# Designing a minibinder against a Spartinivicinus DUF4177 protein

The binder covers a patch made of a short helix, neighbouring strands and a loop on a DUF4177 domain-containing protein from Spartinivicinus. The helix carries both charged side chains and leucines, the strands offer backbone groups and hydrophobic surface, and the loop presents an aspartate and an arginine.

Target sequence: MHKIVYTSIKTITVLLLFITPFAQAHDSVQELAYCEAEPDGRNPDCYNISDRRRINSNLRDMLDDGWQLTSVVANSTTGLNYFYFTRLRE

Starting binder, 81 residues: SRLRDAAIEIHEKYPGTVVSRPRDPDAVDSVELKQVRPLPGGRSQVTFFVDDEDGPLLVVGQGVDDADAERLRAAAAEAAQ

Folding the sequences together gives this model.
């Protein structure tokens, strides 16, 4: 569906303004990320799993940017924790 | 403050809290409630930042009952005024 719509963008713009208010809610896409950090959250190293990119952030900023902390998993070998986050994108 | 006291109580009351311990409750400069996420069974996960002389520490309480979660929300709303 999205592919076809893009190719007609100039013509469809006016039509979209008339068709909906919102029949269709956008499907929310859940993004997944984690930060590996000390148990108290210091020195985080963060990674967006959904797009396979590093996030230059920290745990406070992740929460401020709309991420929800869902789980914390200890790695007993390294002494660090994985802090897992999810976020709904449009 | 009520939020500070409530955060310390949550940390002490709920086993399995992911610990960033305030080393001294009297040394805590501020507390910021970041998240109250509902869990199955009428419980919540709560996430705070606690600032002390060593900087921000993360505290996560798991399985917080509804009464305690509501007290935290109310205390955070009061602190935001």
């Amino acid at each position: 569906m999205h592919k076809i719509v893009y190719t007609s963008i100039k013509t469809i713009t006016v039509l979209l303004l008339f068709i909906t208010p919102f029949a269709q809610a956008h499907d929310s896409v859940q993004e997944l990320a984690y930060c590996e950090a000390e148990p108290d959250g210091r020195n985080p190293d963060c990674y967006n799993i959904s797009d396979r990119r590093r996030i230059n952030s920290n745990l406070r900023d992740m929460l401020d940017d709309g991420w929800q902390l869902t789980s914390v998993v200890a790695n007993s070998t390294t002494g660090l924790n994985y802090f897992y986050f999810t976020r709904l994108r449009e | 403050s009520r939020l500070r006291d409530a955060a310390i109580e949550i940390h002490e009351k709920y086993p399995g809290t992911v610990v960033s311990r305030p080393r001294d409750p009297d040394a805590v400069d501020s507390v910021e409630l970041k998240q109250v996420r509902p869990l199955p069974g009428g419980r919540s996960q709560v996430t705070f930042f606690v600032d002390d002389e060593d900087g921000p520490l993360l505290v996560v309480g798991q399985g917080v009952d509804d009464a305690d979660a509501e007290r935290l929300r109310a205390a955070a709303a009061e602190a935001a005024q």

None of these binders has been made or assayed, so all structures and binding effects are predictions. Each trial changes the reference, meaning the best binder so far, and is compared with it.

## Trial 1: E32G

E32G is predicted to bind much more weakly. Binder Glu32, on the first strand, forms a salt bridge with target Arg60, although it also lies near the like-charged target Asp64. With glycine, no reliable complex emerges. Losing the bridge and making the strand more flexible could both contribute.

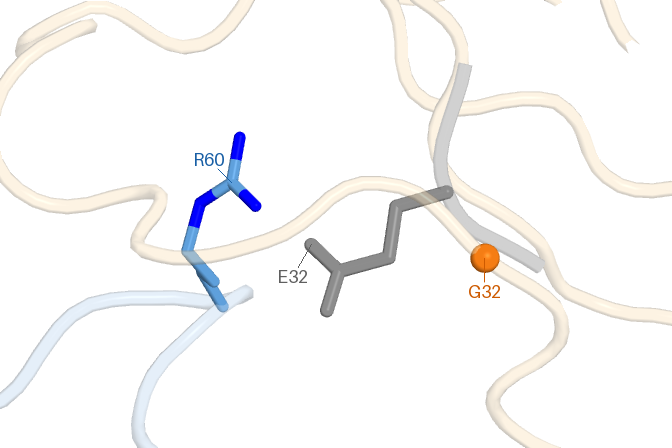
E32G on the earlier design's pose beside target Arg60, with the old side chain gray, the new residue orange and the target blue. Here and below, any dashes link polar atoms that lie close in one sampled model; some don't hold up in repeat predictions, and the text doesn't count them.

## Trial 2: K34D

The calculation strongly disfavors K34D. Lys34, on the same binder strand, lies against target Leu63 and pairs with target Asp64, despite the nearby positive charge of target Arg60. The variant has no dependable pose, but aspartate would probably offer less packing and turn the attraction to Asp64 into repulsion.

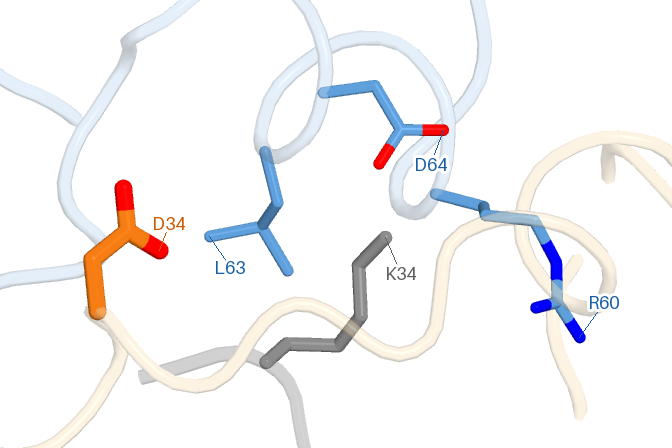
K34D laid onto the earlier pose, with target Arg60, Leu63 and Asp64.

## Trial 3: V19Q and F49V

Together, V19Q and F49V are predicted to bind more tightly. Binder loop residue 19 trades a glancing contact with target Pro39 and Asp40 for one with target Val72. On the second strand, Phe49 packs against target Leu59 and Arg60, whereas valine keeps only Arg60. Valine suits strands, but the contacts do not explain the gain, and neither change can be credited alone. Both enter the reference.

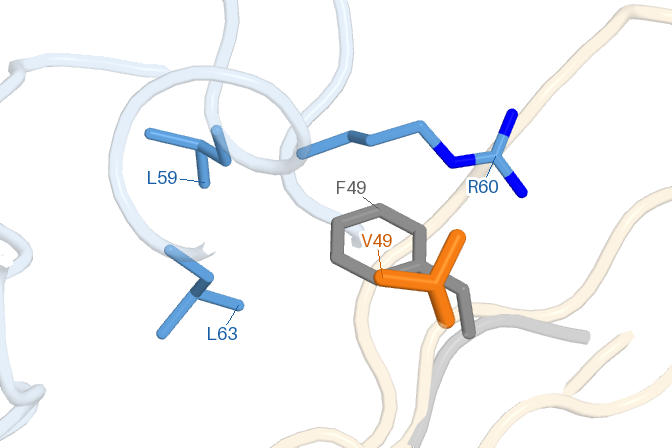
F49V with target Leu59, Arg60 and Leu63.

## Trial 4: D51N

The predicted effect of D51N is negative. Binder Asp51, on the second strand, makes another salt bridge to target Arg60, and asparagine reduces this to a neutral hydrogen bond. The two side chains have nearly the same shape, which suggests that the charge matters.

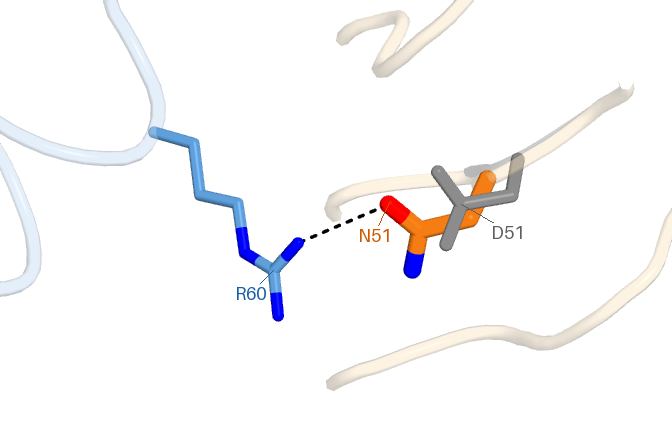
D51N beside target Arg60.

## Trial 5: D51K and D54V

Combining D51K with D54V is computed to be highly unfavorable, and the binder finds no convincing placement. Lysine would bring a positive charge to target Arg60 in place of a salt bridge. Valine removes a binder loop aspartate that only grazes target Arg42 in this reference. Charge reversal is a plausible cause, in line with trial 4, but the two effects cannot be separated.

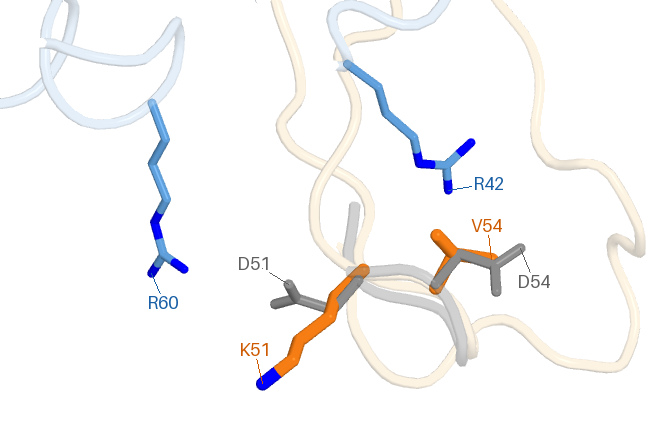
D51K and D54V with target Arg42 and Arg60.

## Trial 6: T47M

T47M is disfavored by the calculation. Thr47, on the binder's second strand, only brushes target Leu63 and Leu69, while methionine packs against both. However, binder Gln35 loses its packing and hydrogen bond with target Leu69, bonding instead to the backbone of target Trp67. Binder Arg37 also loses its bond to the backbone of target Thr70. The extra bulk seems to disturb neighbouring contacts worth more than it adds.

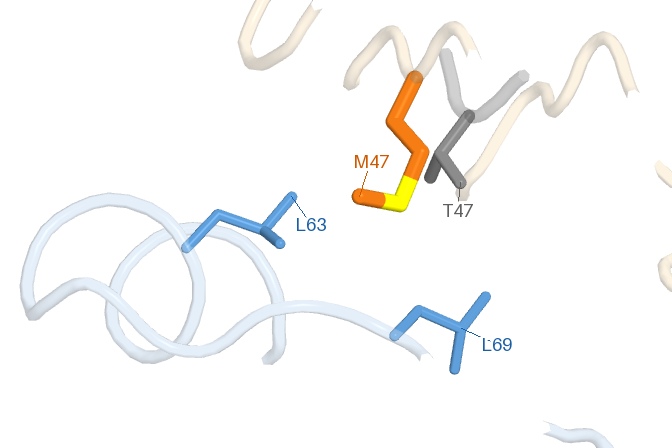
T47M with target Leu63 and Leu69.

## Trial 7: L58Y

With L58Y, the binder is predicted to bind more weakly. Its Leu58, on the third strand, packs against target Leu59 and Phe83 and makes a backbone-to-backbone hydrogen bond with target Asp40. Tyrosine keeps that bond and Leu59, adds contacts with target Gly41 and Arg60, and hydrogen bonds to the Arg60 backbone, but it leaves Phe83. A compact nonpolar side chain probably fits this hydrophobic spot better.

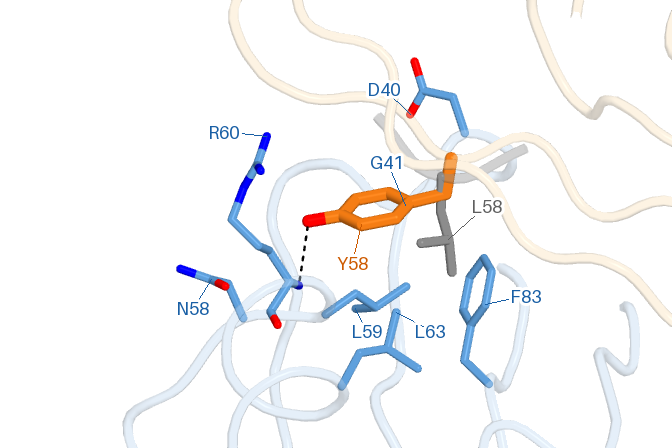
L58Y among target Asp40, Gly41, Asn58, Leu59, Arg60, Leu63 and Phe83.

## Trial 8: Q45N

Q45N has a large negative predicted effect. Binder Gln45, on the second strand, hydrogen bonds to the backbone of target Leu69. Asparagine has the same amide on a side chain one carbon shorter and may not reach, though the variant gives no trustworthy pose in which to check.

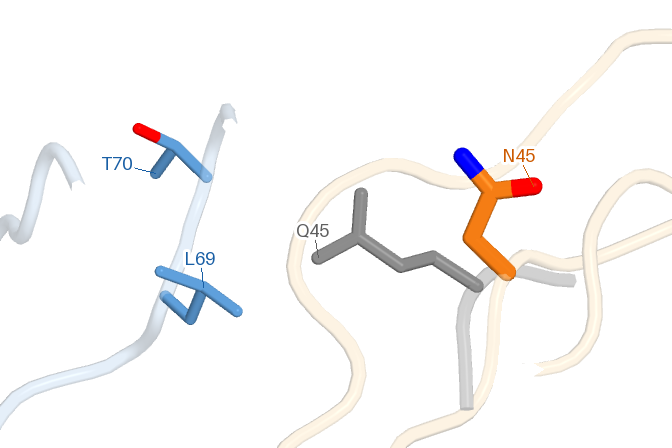
Q45N laid onto the earlier pose, with target Leu69 and Thr70.

## Trial 9: L57F

L57F is favored by the calculation. At this position on the binder's third strand, both residues rest against target Asp40 and Arg42, and with phenylalanine, binder Val18 also comes to pack on Asp40. A flat aromatic ring may cover the loop better, and such rings often interact well with arginine. The reference now includes Phe57.

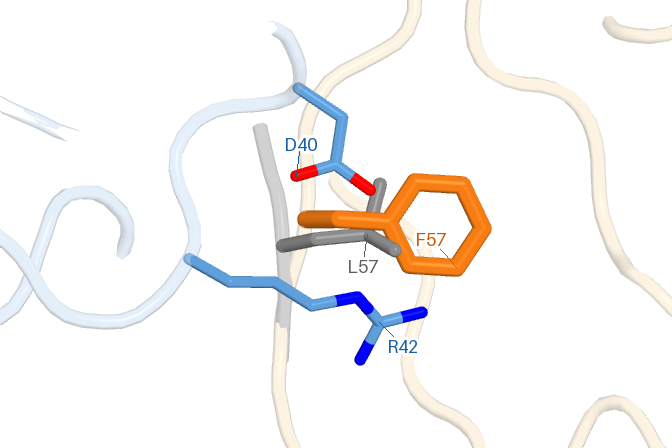
L57F with target Asp40 and Arg42, the old binder laid onto the new pose.

## Trial 10: P56E

P56E is predicted to bind far more weakly. Pro56, on the binder's third strand, packs against target Arg60. Glutamate gains a salt bridge to that arginine and a hydrogen bond to target Asn58. Meanwhile, binder Val18 leaves target Asp40, and the backbone of binder Gly55 loses its bond to target Arg42. Proline's rigidity may hold this turn in shape, a role that new polar contacts cannot replace.

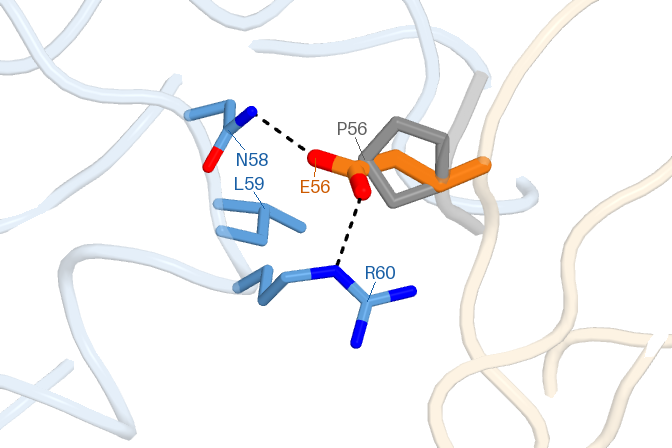
P56E with target Asn58, Leu59 and Arg60.

## Trial 11: V49L

V49L is computed to be unfavorable. Both binder side chains pack against target Arg60, so the contacts give no clear reason. The smaller, beta-branched valine may suit the strand or the available space better.

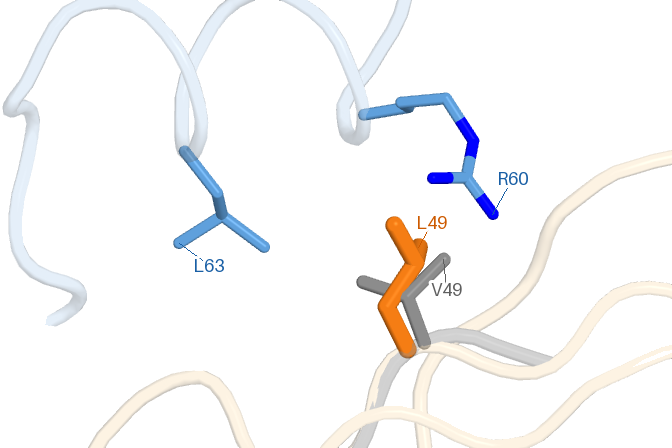
V49L with target Arg60 and Leu63.

## Trial 12: I10T

The predicted effect of I10T is positive. Position 10 lies in the binder's first helix, and neither residue makes lasting contact with the target. Binder Thr17 gains a hydrogen bond to the backbone of target Val72, while binder Val18 loses its packing on target Asp40. The benefit is presumably indirect, perhaps from a shift in the loop after the helix. Thr10 is carried forward.

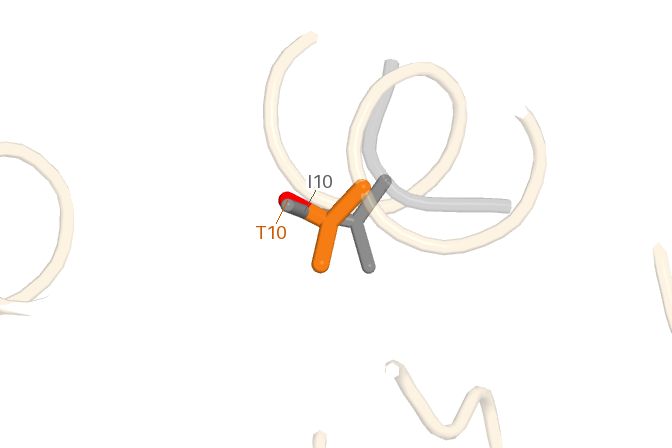
I10T, with no target residue close enough to be drawn.

## Trial 13: G61L

The calculation disfavors G61L. Neither residue at this site on the binder's third strand touches the target consistently. Binder Val60 gains packing on target Leu69, but binder Thr17 loses its bond to target Val72 and binder Pro56 its contact with target Arg60. Making room for leucine may distort the binding face.

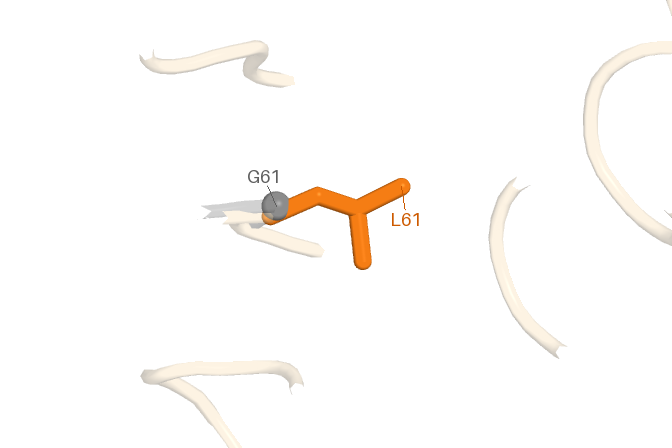
G61L, with no target residue near enough to show.

## Trial 14: F57L

F57L, which restores the original leucine, is predicted to bind more weakly. Binder residue 57 still sits against target Asp40 and Arg42. The result agrees with trial 9 and shows that the computed preference for the ring persists with Thr10 present.

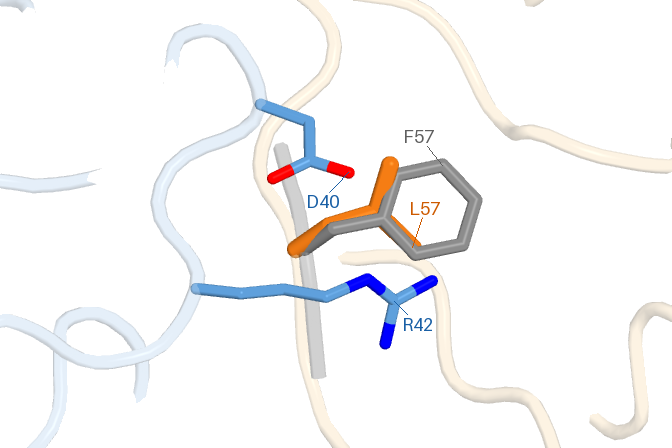
F57L with target Asp40 and Arg42.

## Trial 15: D65P

D65P is computed to be favorable. Binder position 65, on the third strand, has no persistent target contact before or after. Elsewhere, binder Gln19 gains packing on target Pro39, and binder Gln45 loses its bond to the backbone of target Leu69. Proline may stiffen the binder, but the contacts do not establish a cause. Pro65 joins the reference.

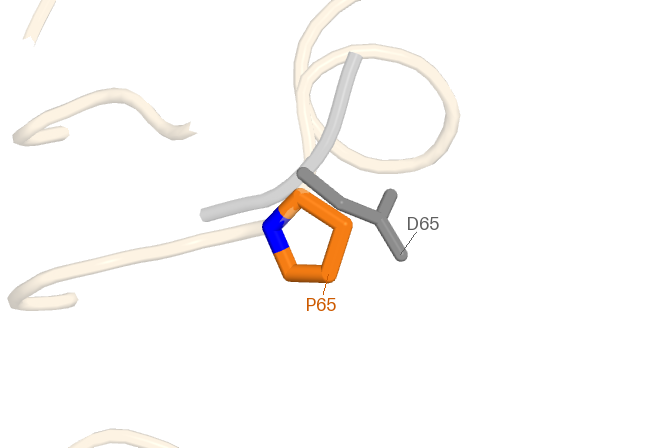
D65P, with no target residue within drawing range.

## Trial 16: Q45N

On the updated reference, Q45N is strongly disfavored by the calculation. Binder Gln45 now bonds to the backbone of target Thr70, and asparagine again yields no reliable complex. Glutamine's extra reach appears to matter whichever backbone partner it uses.

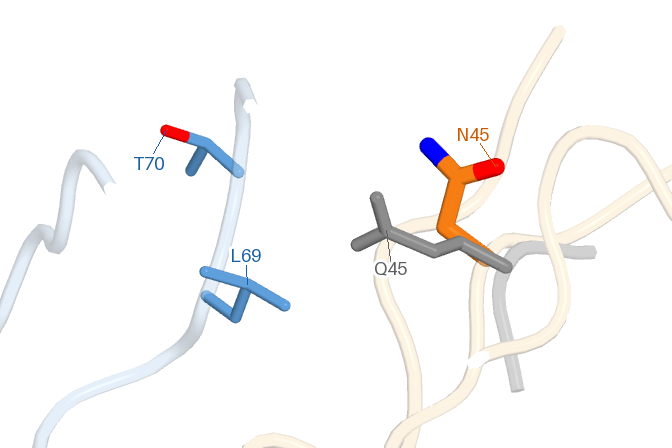
Q45N laid onto the preceding reference's pose, with target Leu69 and Thr70.

## Trial 17: K34P

K34P is predicted to bind much more weakly, with no well-defined pose. Proline cannot reproduce the binder lysine's salt bridge to target Asp64 or its long reach across target Leu63, and it tends to disrupt strands. Together with K34D, this suggests that the site wants a long, positive side chain.

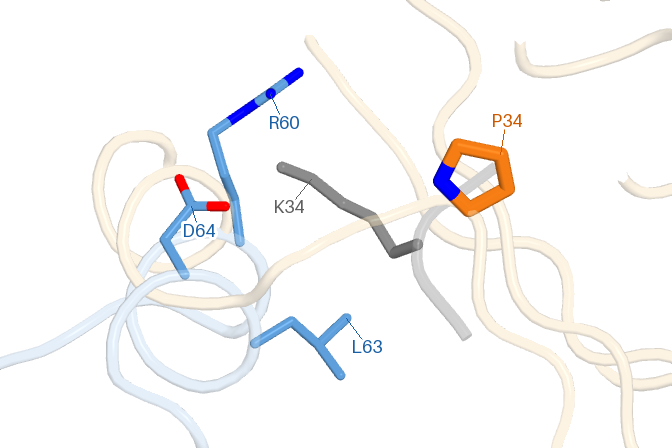
K34P laid onto the earlier pose, with target Arg60, Leu63 and Asp64.

## Trial 18: Q35Y and R37T

The predicted effect of Q35Y with R37T is strongly negative. On the binder's first strand, Gln35 packs on target Gln68 and Leu69 and bonds to the Leu69 backbone. Arg37 packs on target Gln68 and Thr70 and bonds to the backbones of Leu69 and Thr70.

Tyrosine keeps Gln68 but turns to target Leu63, packing there and bonding to its backbone, while threonine only skims Gln68 and Leu69. Binder Thr17 also loses its contacts with target Val72 and Val73. Binder Gln45 regains its bond to Leu69, and binder Lys34 no longer sits near target Arg60, but these do not compensate. The lost bonds to the target strand are a likely cause, though neither change is isolated.

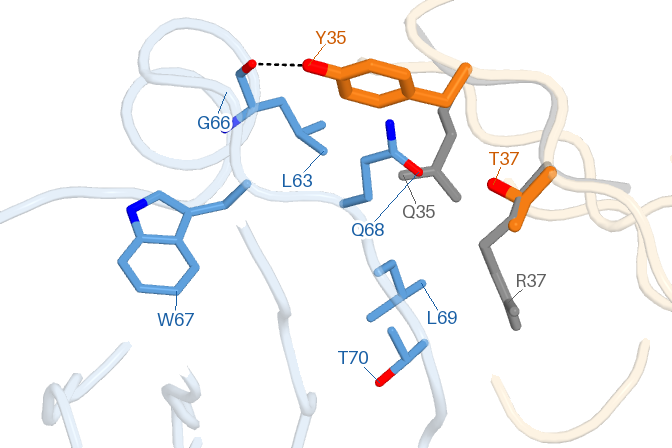
Q35Y and R37T with target Leu63, Gly66, Trp67, Gln68, Leu69 and Thr70.

## The final design

The best design is the reference from trial 15, which carries I10T, V19Q, F49V, L57F and D65P. It is predicted to bind much more tightly than the starting binder, and its interface is modelled with confidence.

Final sequence: SRLRDAAIETHEKYPGTVQSRPRDPDAVDSVELKQVRPLPGGRSQVTFVVDDEDGPFLVVGQGVPDADAERLRAAAAEAAQ

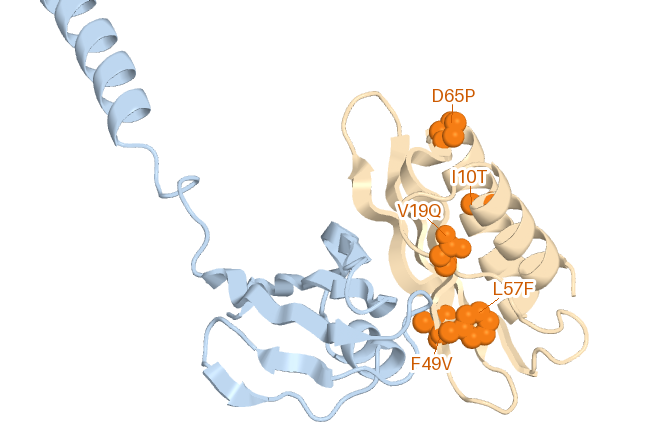
The final complex, with the target pale blue, the binder pale orange and the side chains that differ from the start as orange spheres.

## What this target wants

At the target helix, the predictions favor matched charges: binder Glu32 and Asp51 for target Arg60, and binder Lys34 for target Asp64 and Leu63. Compact Val49 and rigid Pro56 complete the packing around Arg60.

Along the target strand at Gln68 to Thr70, they favor long hydrogen bond donors that reach the backbone, namely binder Gln35, Arg37 and Gln45. At the target loop, they favor aromatic binder Phe57 against Asp40 and Arg42, with Leu58 beside it packing on target Leu59 and Phe83. Binder residues 17 to 19 extend the modelled interface to target Pro39 and Val72 to Ala74, and Thr10 and Pro65 appear to help indirectly.

The calculations argue against removing the matched charges, shortening Gln45, swapping Pro56 for an acid, or adding bulk at binder positions 47, 49, 58 and 61. New contacts are repeatedly disfavored when they displace the backbone hydrogen bonds or hydrophobic packing already in place.